# Course Notes: Binder Edits Against a Bacterial Ribosomal Protein

The target is the large ribosomal subunit protein uL13 from Bacteria.

Target sequence: MNSKLVQPSYTAKKEDIKREWFLIDAKDYTLGRLASRIAKILQGKHKPTYTPYIDSGDFVVVVNAEKIKLSKDKKENKIYRRYSGYPGGLKEISFEQMQSKHPERIIQLAVKGMMPKTILAKHMMKKLKVYVGPDHPHQAQNPKEIKIENI

Starting binder, the first running best: DEIEELYEEIIKVKDAFIDIIFEKYGKNIDDEIYDWIYSIMENGLYNFNTLLATMLLILFKLEEQGVDADELFSAFGKLLSLIEKYEEVEEEQ

Co-folded model of the target and the binder:
């Protein structure tokens, strides 16, 4: 019997990849926190087997996309207002219009912005599934519900 | 100390976002995008929600025009991360 030398074999690496499905409810998170954790999962950086040139990431299903928050909005901005003095205007109305029109795209764009600018990352993005409301069509994959604090 | 460093970094990324738009997408700037940029320059830093929402509007409009805006998406992602860190430090104080 021969001992096998390690070959530069991409086939063996691909055969070792096992993908999980995760479910995240967007309603409890800010956009930046949610997107950073999703990007980590899509890239496989949450796994000890992470390898930067192979897509070892998992699928992520996001529900209630319309309930995402942009930031915590802590009202700690009074110093900024005193220095500038300019009126704030209609920006929240504009966000409300965009959120009602394309709520799932907000999360998709935020995650995209935290991914590397490679062809591999564009393929990783296909594992992100974002939905308005509480339902999704991936019941057959039995996605495991998680909180992003556990990632 | 740390919170002021994060704030200055947020300003730098916001300014870089604006610079990238004019430098690389100047032909795609219509009056609506210009007005949103002007709003970021004057008002976006007074409320992080307003800054982020206005940047998203610009990104959606550029994408609707068929522009490959990967560099702008990266700047937006960096800004999101910085604002998240800023708000975490603010909570600890």
């Amino acid at each position: 019997m021969n001992s096998k030398l390690v070959q530069p074999s991409y086939t063996a690496k691909k055969e070792d990849i096992k993908r999980e499905w995760f479910l995240i409810d967007a309603k409890d998170y800010t956009l930046g926190r949610l997107a950073s954790r999703i990007a980590k999962i899509l890239q496989g950086k949450h796994k000890p087997t992470y390898t930067p040139y192979i897509d070892s990431g998992d699928f992520v299903v996001v529900v209630n996309a319309e309930k995402i928050k942009l930031s915590k909005d802590k009202k700690e901005n009074k110093i900024y207002r005193r220095y500038s003095g300019y009126p704030g205007g209609l920006k929240e109305i504009s966000f409300e219009q965009m959120q009602s029109k394309h709520p799932e795209r907000i999360i998709q764009l935020a995650v995209k912005g935290m991914m590397p600018k490679t062809i591999l990352a564009k393929h990783m993005m296909k594992k992100l599934k974002v939905y308005v409301g509480p339902d999704h069509p991936h019941q057959a994959q039995n996605p495991k519900e998680i909180k992003i604090e556990n990632i | 100390d740390e919170i002021e460093e994060l704030y200055e970094e947020i300003i730098k990324v916001k300014d870089a976002f604006i610079d990238i738009i004019f430098e690389k997408y100047g032909k795609n700037i219509d009056d609506e995008i210009y007005d949103w940029i002007y709003s970021i320059m004057e008002n976006g830093l007074y409320n992080f929600n307003t800054l982020l929402a206005t940047m998203l509007l610009i990104l959606f409009k550029l994408e609707e025009q068929g522009v490959d805006a990967d560099e702008l998406f990266s700047a937006f992602g960096k800004l999101l991360s910085l604002i998240e860190k800023y708000e975490e430090v603010e909570e600890e104080q």

Every structure and binding outcome in these notes came from a structure prediction model, and none was measured in the laboratory.

## 1. S39K and E42Q

The first mutant changed two residues on the binder's helix 2. S39 only grazed the target's K91. E42 packed against the target's Y86, and its backbone hydrogen-bonded to S84.

Together, S39K and E42Q were predicted to make binding stronger, and both were carried forward. K39 now packed on the target's L90, while Q42 kept no steady contact. Elsewhere, the binder's F60 reached the target's H102, and D68 formed a salt bridge with K112. These gains may have outweighed the loss at 42, but the pair was not separated.

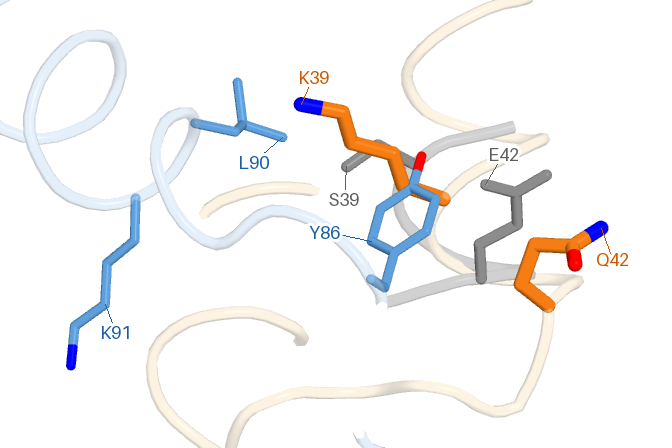
S39K and E42Q, with the old side chains in gray, the new ones in orange, and the target's Y86, L90 and K91 in blue. In every panel, a dashed line is a polar contact in that particular model; only those that persist from model to model count as bonds in the text.

## 2. F48L and L56S

Both edits fell on helix 3, in apolar surroundings. The binder's F48 packed on the target's I79, and L56 packed on M98.

Set against the running best, the mutant was predicted to be inferior at binding, so neither edit was kept. L48 still packed on I79 and S56 on M98, and E63 even gained a salt bridge with the target's K112. The listed contacts therefore do not explain the loss. One possibility is that the smaller side chains filled the apolar space less well.

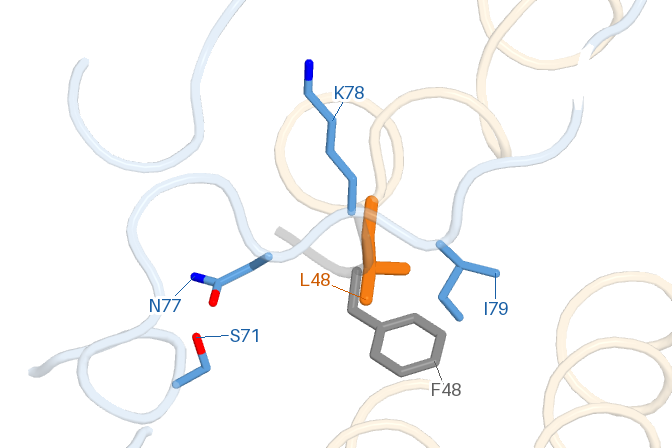
F48L, drawn with the target's S71, N77, K78 and I79.

## 3. N47H and N49K

These edits sat where a loop runs into helix 3. The binder's N47 brushed the target's D73 and Y80. N49 did more: its side chain hydrogen-bonded to both the side chain and the backbone of S71.

In this model, N47H with N49K appeared to leave the binder worse at binding the target, and the running best stood. K49 gained a salt bridge with the target's E76 and packed on L70 and D73, but only its backbone still hydrogen-bonded to S71. Losing the side-chain hydrogen bonds may have cost more than the new charge pair returned. H47 made only light contact.

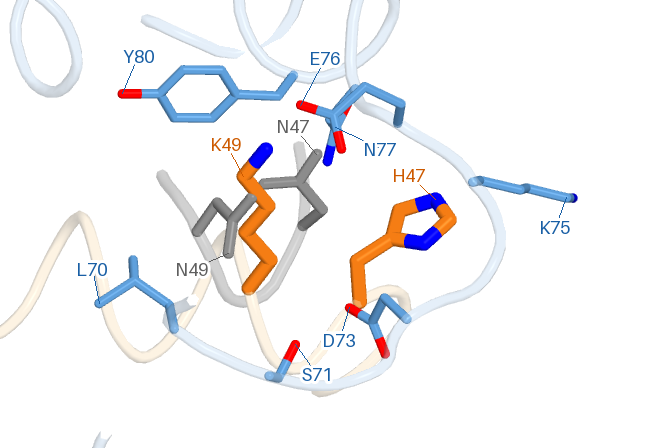
N49K and N47H, drawn with the target's L70, S71, D73, K75, E76, N77 and Y80.

## 4. N49S and L57S

The next mutant returned to position 49 with a small polar residue, and also changed L57 on helix 3, which packed on the target's M98.

The likely effect of N49S with L57S was that binding got neither stronger nor weaker, and the running best was unchanged. S49 kept hydrogen bonds to the target's S71 and added some to D73. S57 barely reached M98, and the binder's F60 and D70 lost contacts with H102 and K117. The hydrogen bonds at 49 may have helped offset those losses.

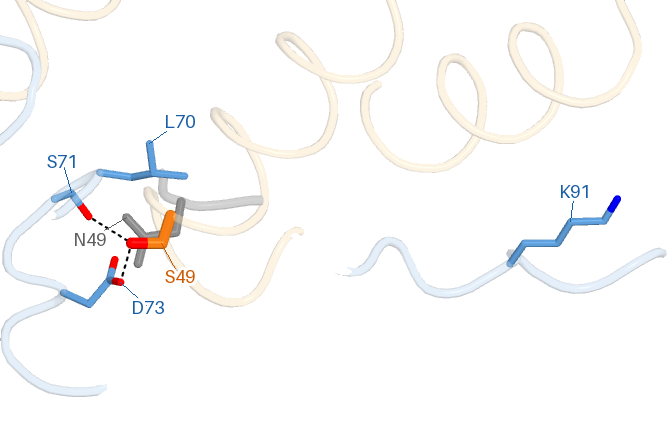
N49S, drawn with the target's L70, S71, D73 and K91.

## 5. I3M and N43Q

I3, on helix 1, lightly touched the target's K78. N43, on helix 2, lightly touched Y83.

Modeling suggested that, upon I3M and N43Q, the binder retained its affinity for the target; neither edit was carried forward. The binder shifted in its predicted pose. The longer Q43 packed on Y83, but M3 lost its light contact and F60 no longer packed on the target's H102. These small changes in both directions are consistent with a tie.

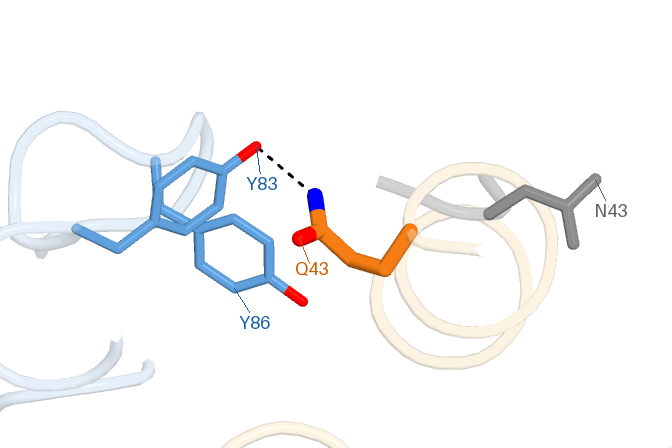
N43Q, drawn with the target's Y83 and Y86.

## 6. Q42N, L56F and E90I

Three edits came together here. Neither Q42 nor E90 had a steady contact with the target. L56 packed on the target's M98.

As long as Q42N, L56F and E90I were included, the binder was predicted to underperform the running best, so all three were dropped. N42 and I90 still made no steady contact. F56 packed on the target's I106 and L109 in place of M98. The bulkier ring may have fitted this spot less well than leucine, though the other two edits cannot be excluded as causes.

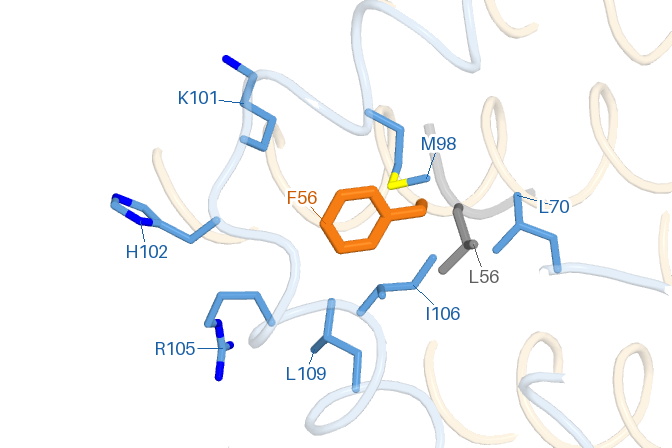
L56F, drawn with the target's L70, M98, K101, H102, R105, I106 and L109.

## 7. S74K and I83V

Both residues lie on helix 4. The binder's S74 lightly touched the target's G113 and K117, and I83 lightly touched S71.

S74K with I83V was predicted to make binding weaker, and the running best was kept. K74 hydrogen-bonded to the backbone of the target's M115 and packed on K117, while V83 touched S71 much as before. Nearby, D68 lost its salt bridge with K112, and F73 lost its packing there. A likely reason is that K74 added positive charge beside the target's own lysines.

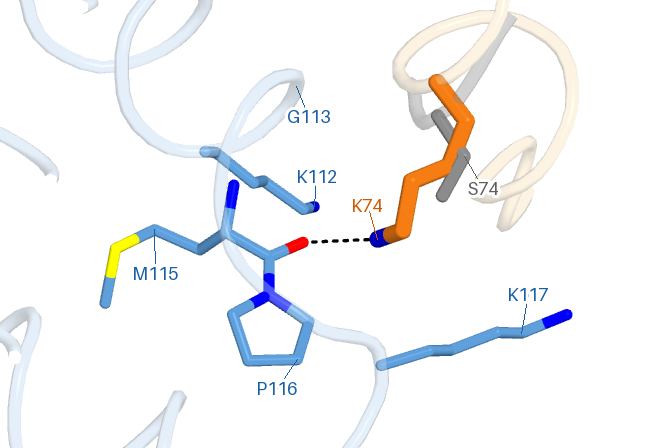
S74K, drawn with the target's K112, G113, M115, P116 and K117.

## 8. L45F and L56Y

L45, in the loop before helix 3, packed on the target's I79 and shared a backbone hydrogen bond with Y80. L56 again started from its packing on M98.

Set against the running best, this mutant was predicted to be inferior at binding, and both edits were discarded. The pose shifted. F45 barely touched Y80. Y56 packed on the target's M98, I106 and L109 and hydrogen-bonded to the backbone of H102, but the binder's L57 and F60 both lost packing on M98, and F60 also lost R105. The larger side chains may have disturbed their neighbors' packing.

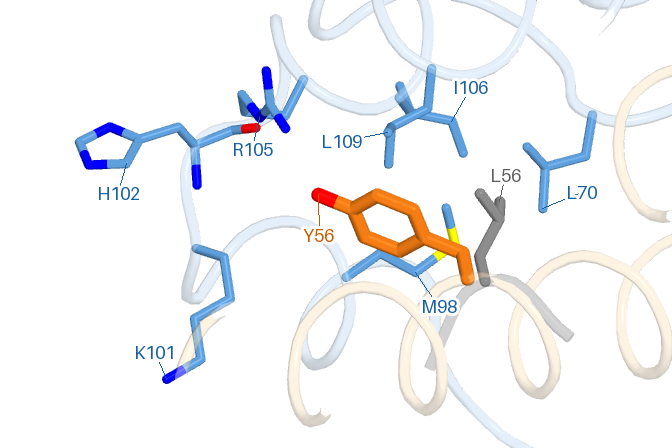
L56Y, drawn with the target's L70, M98, K101, H102, R105, I106 and L109.

## 9. Y46W and L52N

Y46, in the loop, packed on the target's Y86. L52, on helix 3, packed on L70.

In this model, Y46W with L52N appeared to leave the binder far worse at binding the target, and the running best stayed in place. The model could not place the mutant with confidence, so it offers no reliable new contacts. Putting a polar asparagine against the apolar L70 is one plausible cause, but this mutant alone cannot separate it from the tryptophan.

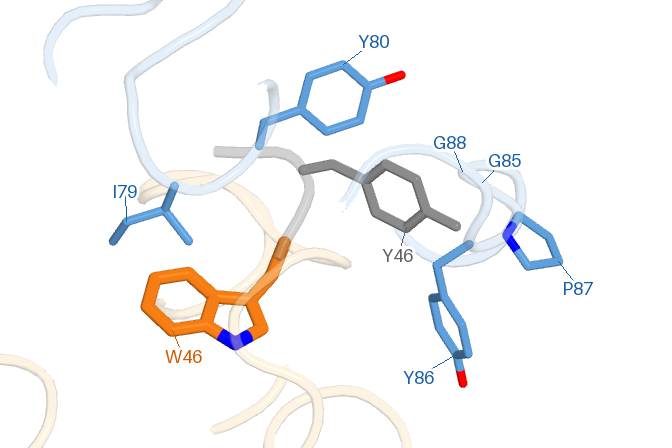
Y46W, with the mutant laid onto the earlier design's pose and the target's I79, Y80, G85, Y86, P87 and G88 drawn.

## 10. L52K

This single edit tested position 52 by itself, replacing the leucine that packed on the target's L70 with a charged lysine.

The likely effect of L52K was that binding got much weaker, so L52 stayed. Again the pose could not be trusted. With no other edit present, the predicted loss belongs to this one. The simplest inference is that a charged side chain is a poor partner for L70, which also makes L52N the stronger suspect in the previous mutant.

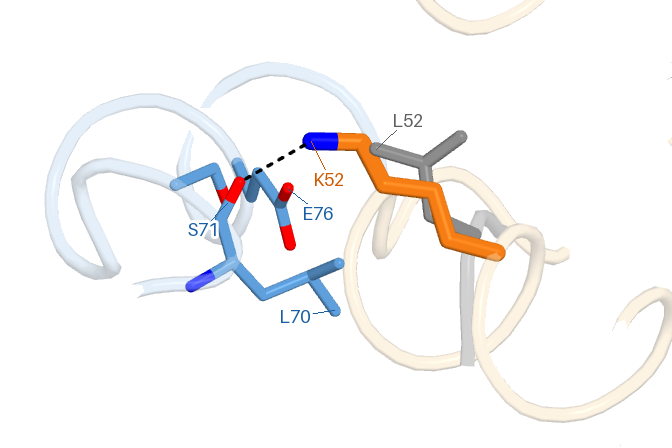
L52K, drawn with the target's L70, S71 and E76.

## 11. Y7R and Y46W

Y46W came back, this time beside Y7R on helix 1. The binder's Y7 packed on the target's I79, and Y46 packed on Y86.

Modeling suggested that, upon Y7R and Y46W, the binder gained affinity for the target, and both edits joined the running best. The pose shifted. R7 had no steady contact, and W46 only grazed the target's K75. The one listed gain was a hydrogen bond from the binder's S74 to K117. The contacts at the edited positions do not explain the improvement.

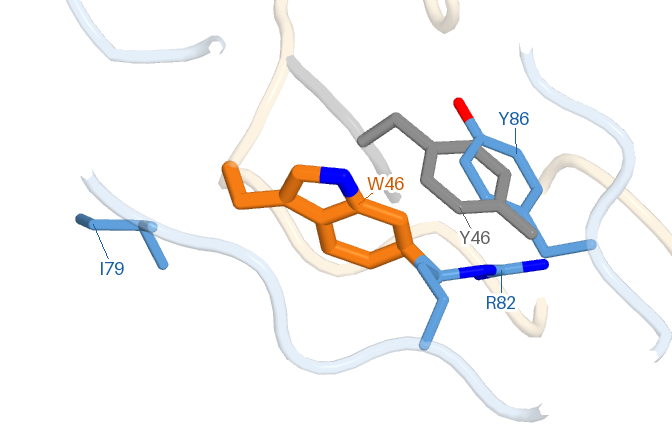
Y46W, with the old binder laid onto the new pose and the target's I79, R82 and Y86 drawn.

## 12. F60I, E63L and S74K

F60, on helix 3, packed on the target's M98, R105, I106 and L109. One turn along, E63 formed a salt bridge with R105. On helix 4, S74 hydrogen-bonded to K117.

As long as F60I, E63L and S74K were included, the binder was predicted to underperform the running best by a wide margin, and none was kept. No confident pose emerged. The mutant gave up an aromatic ring, a negative charge facing R105, and a small polar residue near K117. Any of these could have contributed.

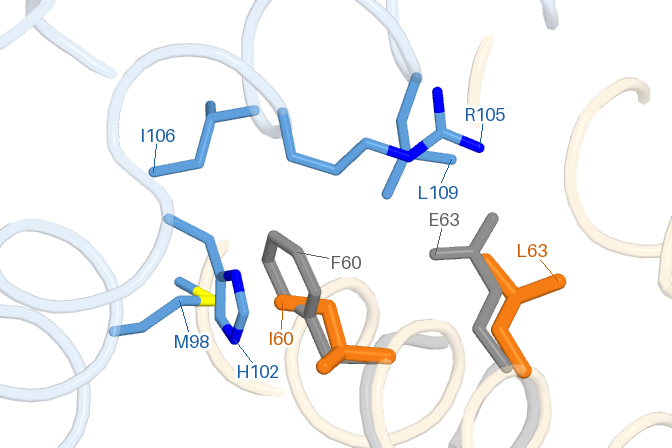
F60I and E63L, with the mutant laid onto the earlier design's pose and the target's M98, H102, R105, I106 and L109 drawn.

## 13. D70E and E90D

Both edits, on helix 4, kept the negative charge and changed only side-chain length. The binder's D70 packed on the target's K117, while E90 had no steady contact.

D70E with E90D was predicted to make binding much weaker, and the running best held. E70 still packed on K117, D90 still touched nothing steadily, and F76 gained packing on the target's L109. The binder's D68 lost its salt bridge with K112, which may have contributed, but the contacts do not account for so large a drop.

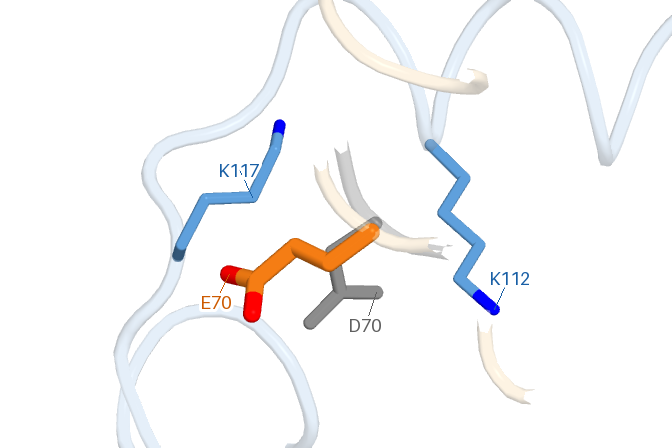
D70E, drawn with the target's K112 and K117.

## 14. N49D and D70E

D70E appeared again, now with N49D. The binder's N49 hydrogen-bonded to the side chain and backbone of the target's S71 and packed on D73.

Set against the running best, this mutant was predicted to be far inferior at binding, and it was set aside. D49 kept the hydrogen bonds to S71 but placed a negative charge close to the target's negative D73, a likely source of repulsion. The pose shifted, and E84 lost its hydrogen bond to T30. E70 still packed on K117, so the share of the loss due to D70E is unclear.

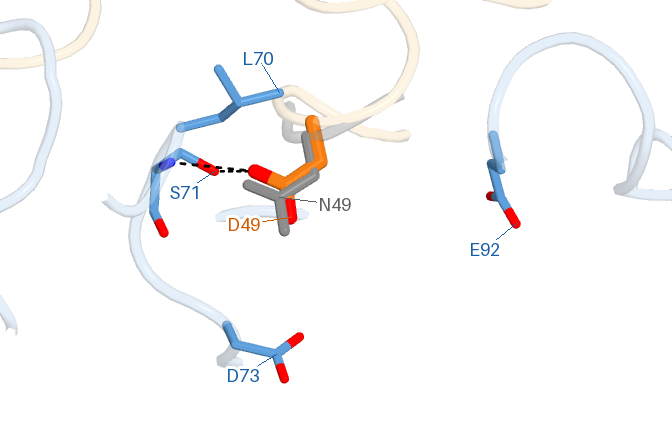
N49D, drawn with the target's L70, S71, D73 and E92.

## 15. L59V and E63L

Both edits were on helix 3. The binder's L59 barely touched the target's L109, while E63 held its salt bridge with R105.

In this model, L59V with E63L appeared to leave the binder far worse at binding the target, and the running best was unchanged. The pose could not be placed with confidence. Leucine cannot pair with the positive charge of R105, so losing that salt bridge is a reasonable explanation, although L59V was not tested separately.

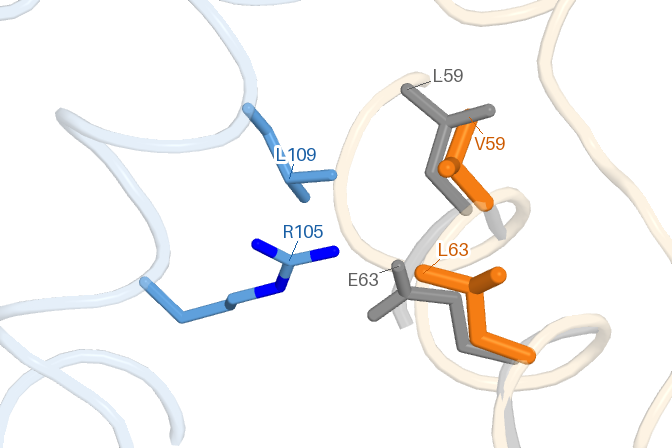
E63L and L59V, with the mutant laid onto the earlier design's pose and the target's R105 and L109 drawn.

## 16. F73I

This single edit replaced an aromatic residue on helix 4 with a branched aliphatic one. The binder's F73 packed on the target's L109 and K112.

The likely effect of F73I was that binding got stronger, and I73 was carried forward. It packed on the same two target residues after a shift in pose. The binder's L59 gained packing on L109, and D70 took up a salt bridge with K112, while D68 lost its own and A53 lost packing on F95. Isoleucine stays apolar against L109, and its smaller size may have allowed this rearrangement.

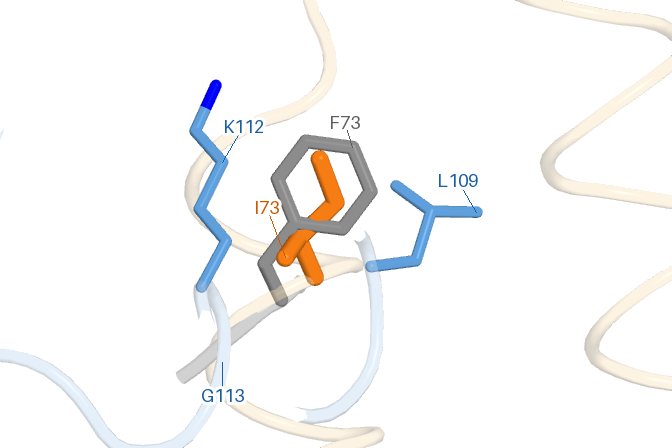
F73I, drawn with the target's L109, K112 and G113.

## 17. N49S

N49S was now tried alone. The binder's N49 still hydrogen-bonded to the side chain and backbone of the target's S71.

Modeling suggested that, upon N49S, the binder retained its affinity for the target, and N49 remained in the running best. S49 hydrogen-bonded to both S71 and D73, and the backbone of F48 also hydrogen-bonded to D73. Against that, the binder's E87 came close to D73, which carries the same charge. Serine, small and polar like asparagine, probably met the same need.

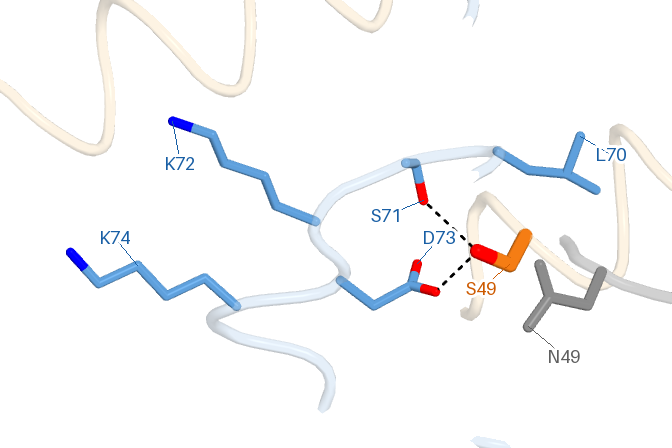
N49S, drawn with the target's L70, S71, K72, D73 and K74.

## 18. W46K, A53G and E84N

The binder's W46, in the loop, packed on the target's Y80. A53, on helix 3, packed on M98, and E84, on helix 4, packed on R33.

As long as W46K, A53G and E84N were included, the binder was predicted to outbind the running best, so all three were adopted. K46 barely touched the target's D73, and G53 made only light contacts. N84 packed on G32 and R33 and hydrogen-bonded to R33. The pose shifted, giving E32 a salt bridge with R81 and D35 a hydrogen bond to the backbone of R82. These polar contacts may explain the gain, but the three edits were not separated.

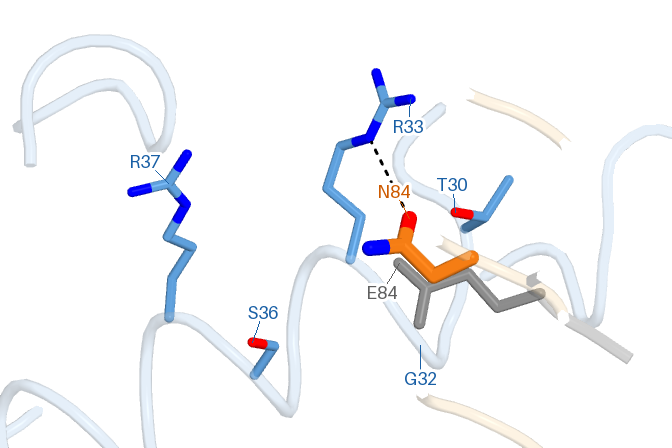
E84N, drawn with the target's T30, G32, R33, S36 and R37.

## The final design

The last running best was the overall best, and it was predicted to bind far better than the start. It carries Y7R, S39K, E42Q, Y46K, A53G, F73I and E84N.

Final binder sequence: DEIEELREEIIKVKDAFIDIIFEKYGKNIDDEIYDWIYKIMQNGLKNFNTLLGTMLLILFKLEEQGVDADELISAFGKLLSLINKYEEVEEEQ

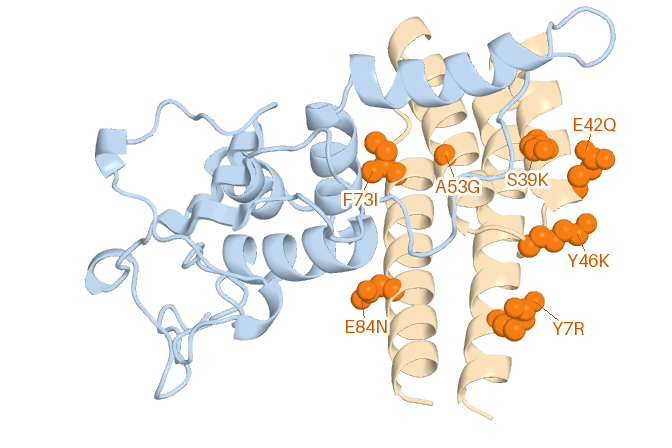
The whole final complex, with the target in pale blue, the binder in pale orange, and side chains that differ from the start shown as orange spheres.

## What this target wants from a binder

The predictions favor an apolar core on the binder's helix 3. L52 should stay leucine: lysine alone was predicted to be ruinous beside the target's L70, and asparagine failed in company. L56 also looks best as leucine, since serine, phenylalanine and tyrosine all accompanied losses, though never alone. F60 spans the target's M98 to L109 and is worth keeping, but its only replacement was tested with other edits. On helix 4, position 73 favored isoleucine over phenylalanine.

Around that core, charge needs to match. The predictions favor a negative residue at 63 facing the target's R105; both mutants with E63L fell far behind, each with other edits present. D70 is best left as aspartate, because both mutants with D70E also fell far behind, for reasons the contacts leave open. A lysine at 74, near the target's K112 and K117, is best avoided, with the same caution about combined edits.

Position 49 calls for a small, uncharged polar residue that can hydrogen-bond to the target's S71. Asparagine and serine were predicted to be equivalent, while lysine and aspartate appeared only in losing mutants. At 84, asparagine beside R33 was part of a winning set. Position 46 is more permissive: tryptophan and then lysine were each carried forward, and neither made strong contact. Edits at such edges can accompany predicted gains, but the core and its charge partners are the first things to protect.